Student: The target is a DUF167 domain-containing protein from a Candidatus Woesearchaeota archaeon.

Target sequence: MDIKVPTFRVIVKPHAKQNAIEGFDTQRNAYLVSIKAEPRDNKANIALVKFLSRELHKKVTIRSGFTGKEKIIETA

Starting minibinder: SLYIDKFKGYVEQMAAEATDPGLKKAFEQTIEYIDGLEGEPYEEVLEDFESIILVVKADIGSVPTPDSVKRIMNEATDYYNSLQ

Backbone model:
Amino acid sequence: MDIKVPTFRVIVKPHAKQNAIEGFDTQRNAYLVSIKAEPRDNKANIALVKFLSRELHKKVTIRSGFTGKEKIIETA
Amino acid sequence: SLYIDKFKGYVEQMAAEATDPGLKKAFEQTIEYIDGLEGEPYEEVLEDFESIILVVKADIGSVPTPDSVKRIMNEATDYYNSLQ
Repeated sequence: MDIKVPTFRVIVKPHAKQNAIEGFDTQRNAYLVSIKAEPRDNKANIALVKFLSRELHKKVTIRSGFTGKEKIIETA
Repeated sequence: SLYIDKFKGYVEQMAAEATDPGLKKAFEQTIEYIDGLEGEPYEEVLEDFESIILVVKADIGSVPTPDSVKRIMNEATDYYNSLQ
């Protein structure tokens, strides 16, 4: 998956069978990301950051949306 | 493992020092994540430590946070860097 902008929105789909970037939702201007974790847990946030960092080959952090399904991700 | 226990210790200290209930909960959940790392390959654990640092720094930045927590976060980051 090829995300070229330094800041982007993510909508997390929890309880997934696999971690995956499912696609882009143009109405919500966000990437749909499946994570094998509960959505409101810092453990899910860690899993998300690890997954995206591997996928994008960059360090990522959560800019906002720490407890919600909608998050703003910032790349280094 | 001694290196996992040491890294966890920093997060435990931050949980003890934090005053914001949401931040304390975030640290406690992070400790649970770290407990799951025993038996994983060293390189995988280091990736997890890096991801933890990125998440926890953002957690700390999201609420008013005591200076003691910020200092411990710096110590944890320094420790992680020493493992590479």

Every structure and effect here comes from a computed prediction of the interface, not from measurement.

Suppose I say T30I would impair recognition of the target. True?

Tutor: True, predicted recognition is impaired. T30 hydrogen-bonds to the target's N42 and rests against its I46, while isoleucine only touches N42. A small polar side chain may fit better here.

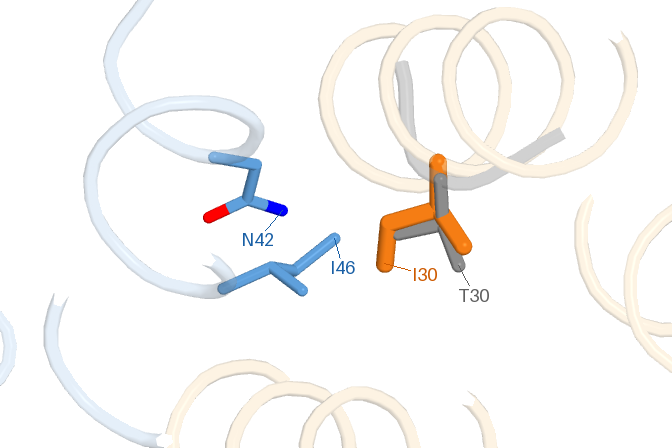
T30I beside target N42 and I46, with the old side chain gray, the new one orange and target residues blue. Only one of the repeated predictions is pictured each time, with dashes for its possible hydrogen bonds; the description keeps to bonds found in a majority of the models.

Student: Do I52M and S62I weaken binding?

Tutor: Yes, predicted binding falls sharply. In binder helix 3, I52 meets target I46 and S62 meets target F66. The variant cannot be placed reliably, so its contacts offer no explanation.

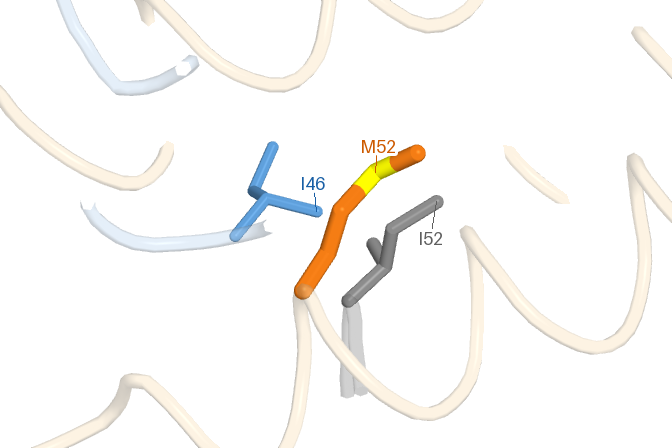
I52M beside target I46.

Student: Does the A26L variant show enhanced affinity over the parent, our best design so far?

Tutor: Yes, predicted affinity is enhanced, and it becomes the parent. This helix 2 position keeps its backbone hydrogen bond to target N42, and leucine adds side-chain contact there, plausibly filling spare room. Binder Q29 shifts toward target R40, and binder E32 gains a salt bridge with that arginine.

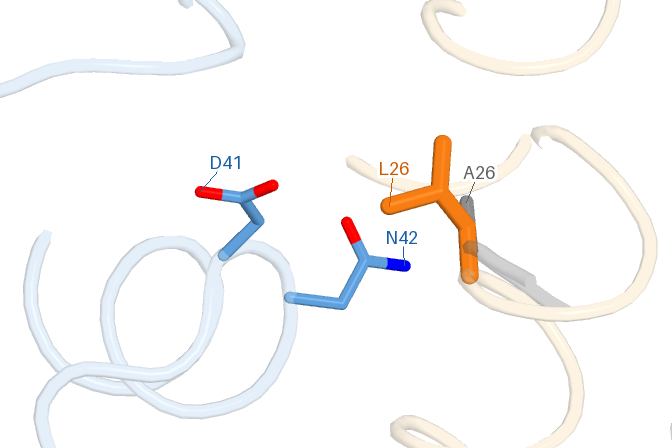
A26L beside target D41 and N42.

Student: Would the binder bind better or worse after Q29E and S51A?

Tutor: Better, by prediction, so both carry forward. E29 adds a salt bridge to target R40 and another hydrogen bond to target N42, though binder L26, T30 and D59 lose theirs. Alanine, like serine, sits against target V49 and K50, and may suit that greasy spot and the helix better. This pair alone cannot assign credit.

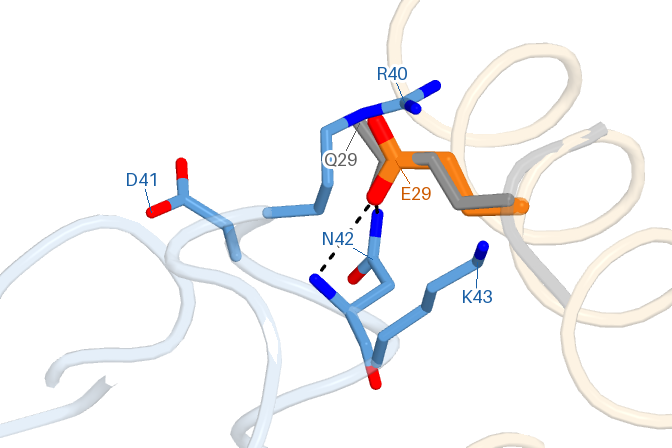
Q29E among target R40, D41, N42 and K43.

Student: With L54N, does the binder become less sticky toward the target?

Tutor: Yes, less sticky in the model. Leucine lies across target V49, K59 and T61. Asparagine keeps T61 and hydrogen-bonds to the target's V60 backbone, which apparently does not repay the lost nonpolar contact.

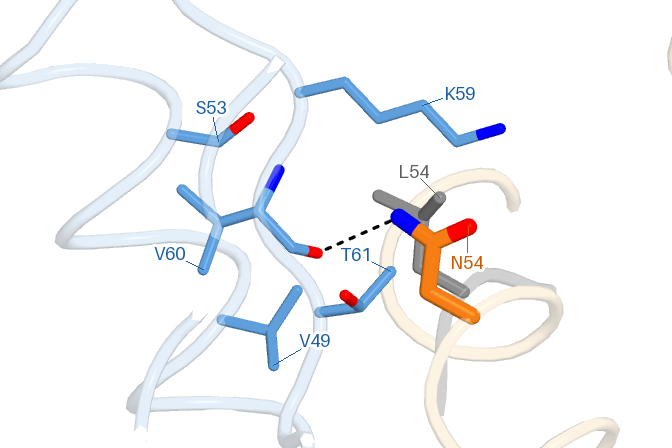
L54N near target V49, K59, V60 and T61.

Student: Is the variant with E32Q and E44K a stronger binder than the parent?

Tutor: No, it is predicted to be far weaker. E32 forms salt bridges with target R40 and K43, and E44 with target K50 and R54. Glutamine only grazes its partners, while lysine puts a positive charge near K50. Lost attraction and added repulsion probably both matter.

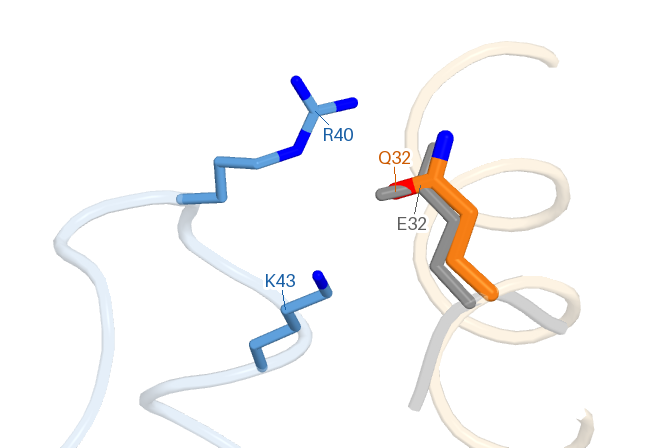
E32Q beside target R40 and K43.

Student: Y33S with A58V would impair recognition. True?

Tutor: True, modelled recognition suffers. The Y33 ring covers target K43 and I46, which serine scarcely reaches, while position 58 touches target F66 either way. Losing the ring is the likelier cause, though it is not isolated.

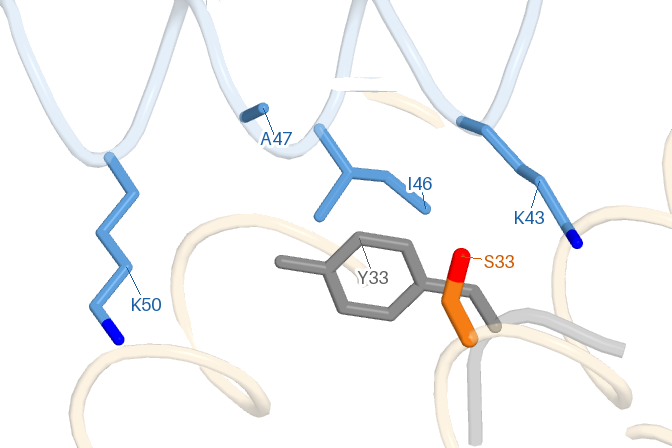
Y33S near target K43, I46, A47 and K50.

Student: Does D59Q weaken binding?

Tutor: No, it strengthens predicted binding and joins the parent. Both side chains lie against target F66, so the contacts do not explain the gain. Perhaps a neutral amide is easier to hold beside an aromatic ring than a charge.

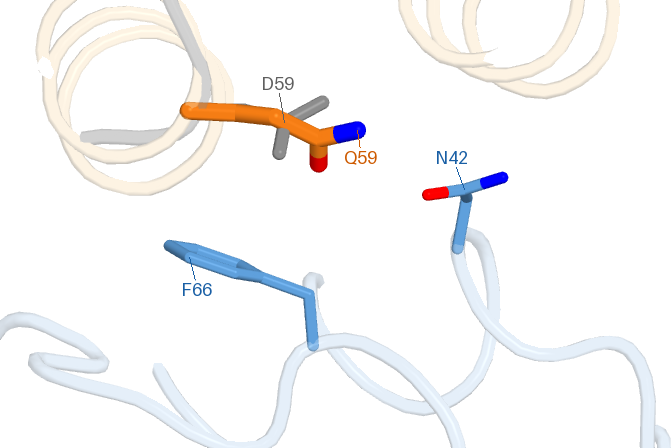
D59Q beside target N42 and F66.

Student: Do L26I and E44F enhance affinity over the parent?

Tutor: No, expected affinity is diminished. Isoleucine nearly loses touch with target N42, and phenylalanine gives up the salt bridges to target K50 and R54. Either loss could be responsible.

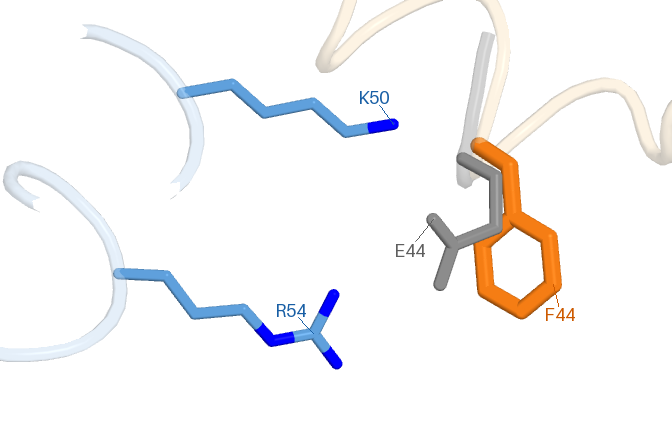
E44F beside target K50 and R54.

Student: Would binding be better or worse after K6E?

Tutor: Neither, it is predicted to be similar, and the parent stays. Position 6 is in binder helix 1, where neither residue makes lasting contact with the target.

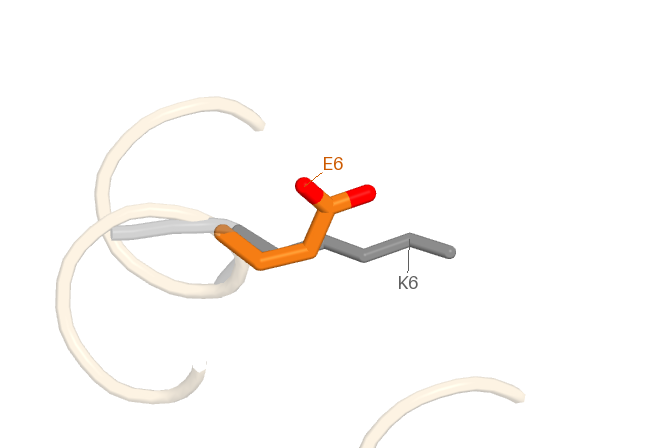
K6E, with no target residue close enough to draw.

Student: With L26Y and Q59K, does the binder become less sticky?

Tutor: Yes, far less sticky, according to the prediction. Tyrosine adds hydrogen bonding to target N42, while binder E29 loses one such bond, and lysine still meets target F66. That hardly explains the drop. The ring may be too bulky, or the positive charge unwelcome on this basic surface.

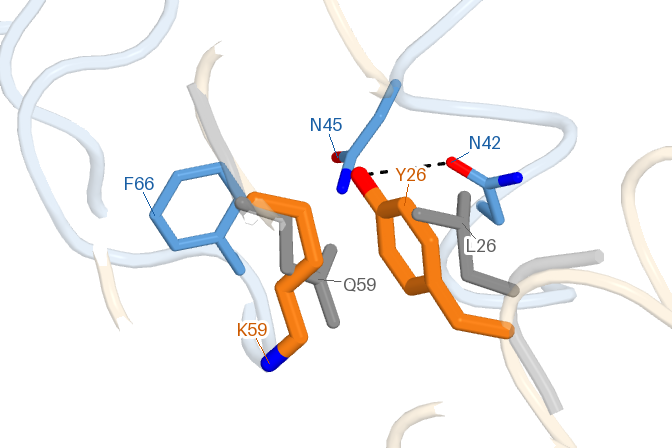
L26Y and Q59K near target N42, N45 and F66.

Student: Is the E47W variant a stronger binder than the parent?

Tutor: No, it is modelled as equivalent and is not kept. Glutamate's salt bridge to target R54 goes, but tryptophan lies against target K50 and R54, which may compensate.

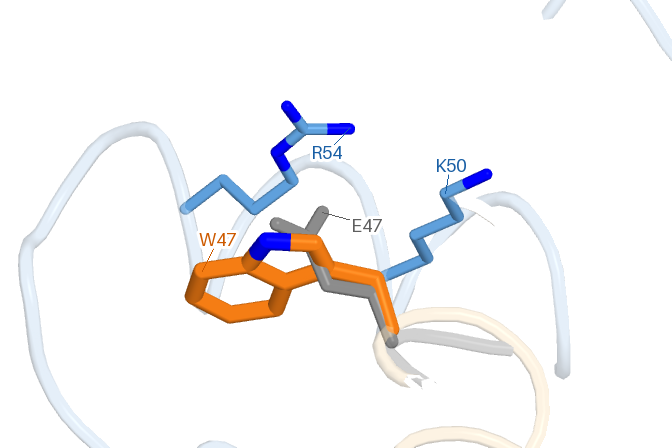
E47W beside target K50 and R54.

Student: E29Q with T30Y would impair recognition. True?

Tutor: True, predicted recognition is greatly impaired. Position 29 loses its salt bridge to target R40 and its bond to the target's N42 backbone. Tyrosine presses against target N42 and I46, and salt bridges to target K43 and K50 disappear, suggesting that the large ring disturbs the fit.

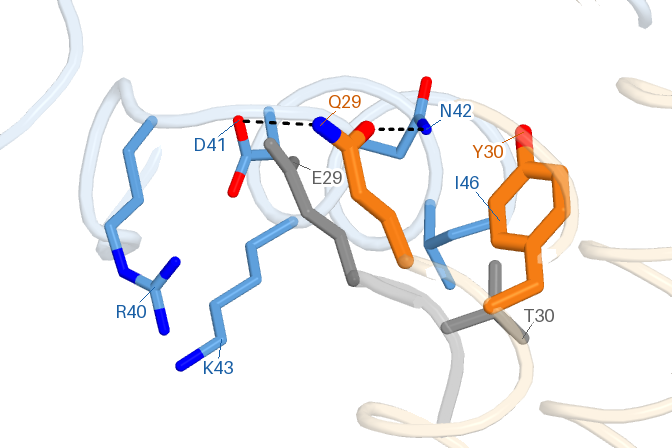
E29Q and T30Y near target R40, N42, K43 and I46.

Student: Does E29Q alone weaken binding?

Tutor: No, computed binding looks unaffected, and the parent keeps E29. Glutamine lacks the salt bridge to target R40 but retains both hydrogen bonds to target N42. This implicates T30Y in the previous drop, and hints that S51A mattered more than Q29E earlier.

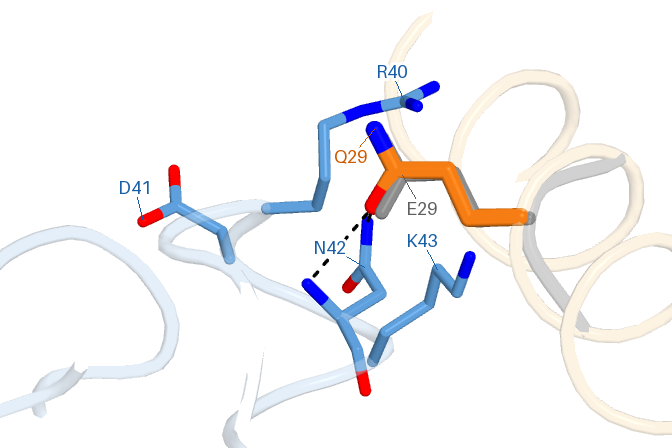
E29Q among target R40, D41, N42 and K43.

Student: Does the A51D variant show enhanced affinity?

Tutor: No, predicted affinity is much diminished. Alanine nestles among target I46, V49 and K50. Aspartate gains a salt bridge to target K59 but leaves I46, and binder L54 loses V49. This snug site seems to tolerate extra size or charge poorly.

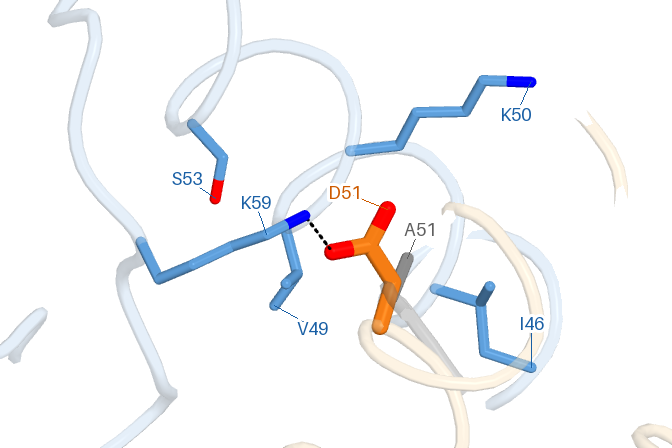
A51D among target I46, V49, K50 and K59.

Student: Would binding be better or worse after E29H and A51L?

Tutor: Much worse, the prediction suggests. In the parent, E29 engages target R40 and N42, and A51 fits closely against the target helix. Leucine might crowd that site, but with no dependable placement of the variant, this is conjecture.

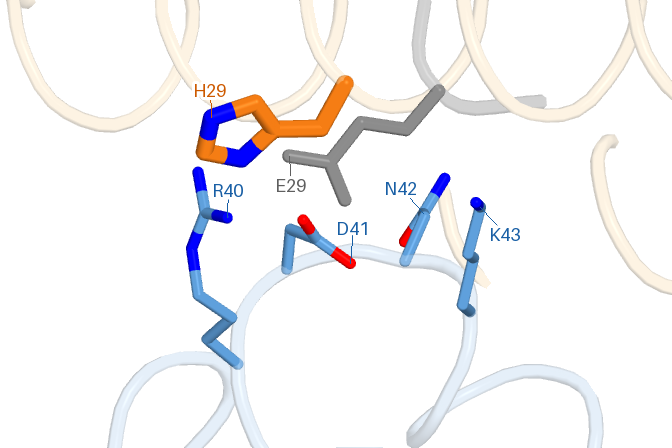
E29H near target R40, D41, N42 and K43.

Student: With L26Q and Q59V, does the binder become less sticky?

Tutor: Yes, it is expected to be less sticky. The replacements still touch target N42 and F66, respectively, and a hydrogen bond to N42 passes from binder E29 to T30. The contacts give no clear cause.

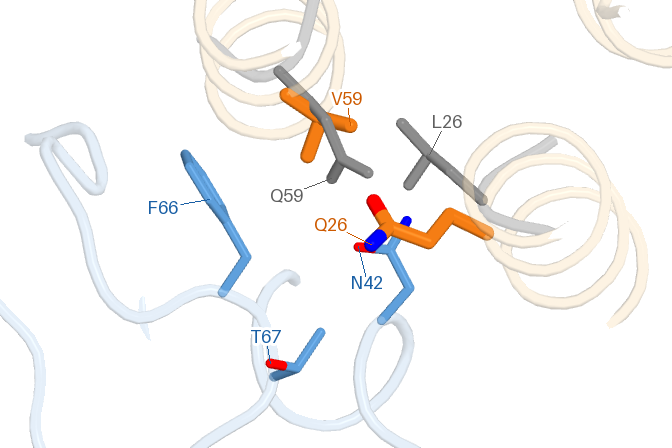
L26Q and Q59V near target N42, F66 and T67.

Student: Is the variant with D48K and E50Q stronger than the parent?

Tutor: No, its predicted binding is far weaker, with no trustworthy bound arrangement. In the parent, D48 forms a salt bridge with target K50, and E50 leans on target K59. Repulsion between the new lysine and K50 is plausible, but E50Q may contribute.

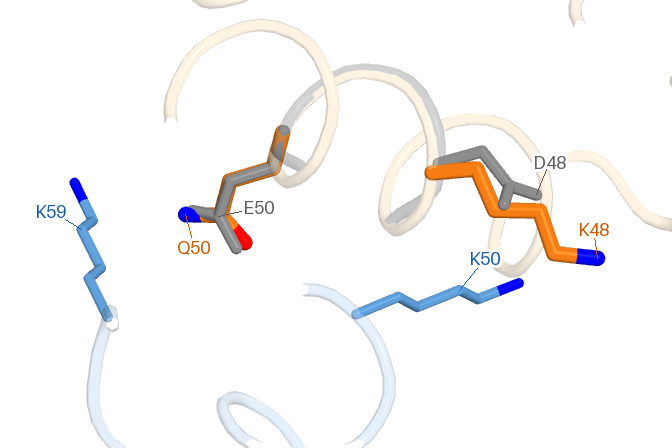
D48K and E50Q laid onto the parent's pose, beside target K50 and K59.

Student: E32R would impair recognition. True?

Tutor: True, computed recognition declines. Glutamate pairs with target R40 and K43, whereas arginine finds no stable contact, presumably because like charges repel.

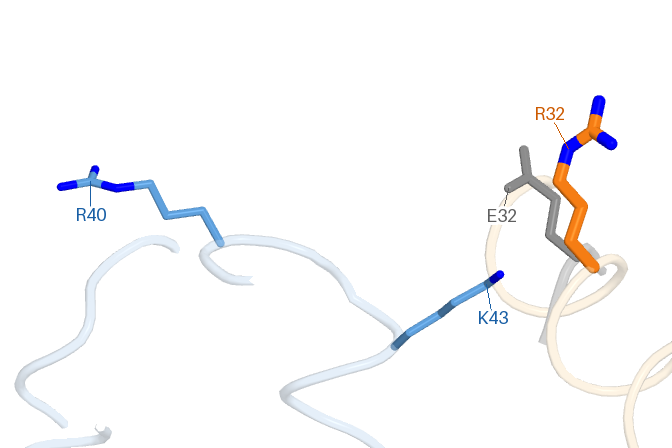
E32R beside target R40 and K43.

Student: Which design comes out best overall?

Tutor: The one carrying A26L, Q29E, S51A and D59Q. Its interface is confidently modelled, and it is predicted to bind far better than the start.

Final sequence: SLYIDKFKGYVEQMAAEATDPGLKKLFEETIEYIDGLEGEPYEEVLEDFEAIILVVKAQIGSVPTPDSVKRIMNEATDYYNSLQ

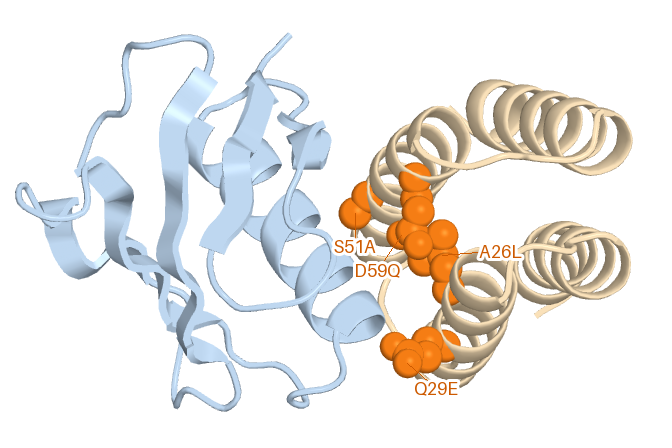
The final complex, with the target pale blue, the binder pale orange and side chains that differ from the start as orange spheres.

Student: What does this target want from a binder?

Tutor: The predictions favor a nonpolar center on binder helices 2 and 3, bordered by acidic residues. Binder Y33, I52, L54 and V55 cover the target's I46 and V49 patch, with a small alanine at 51. Binder E32 faces target R40 and K43, while binder E44 and D48 serve the region of target K50 and R54.

Around target N42, they favor leucine at binder position 26, threonine at 30, and glutamate or glutamine at 29. Beside target F66, they favor glutamine at 59. Binder positions 6 and 47 each tolerate the one replacement tried.

They disfavor positive charges facing the basic residues, bulk at 30, size or charge at 51, and short polar side chains at 33 and 54. The lessons for 33, 44, 48 and 52 are less certain because they rest on paired replacements, and the role of V55 rests on contacts alone.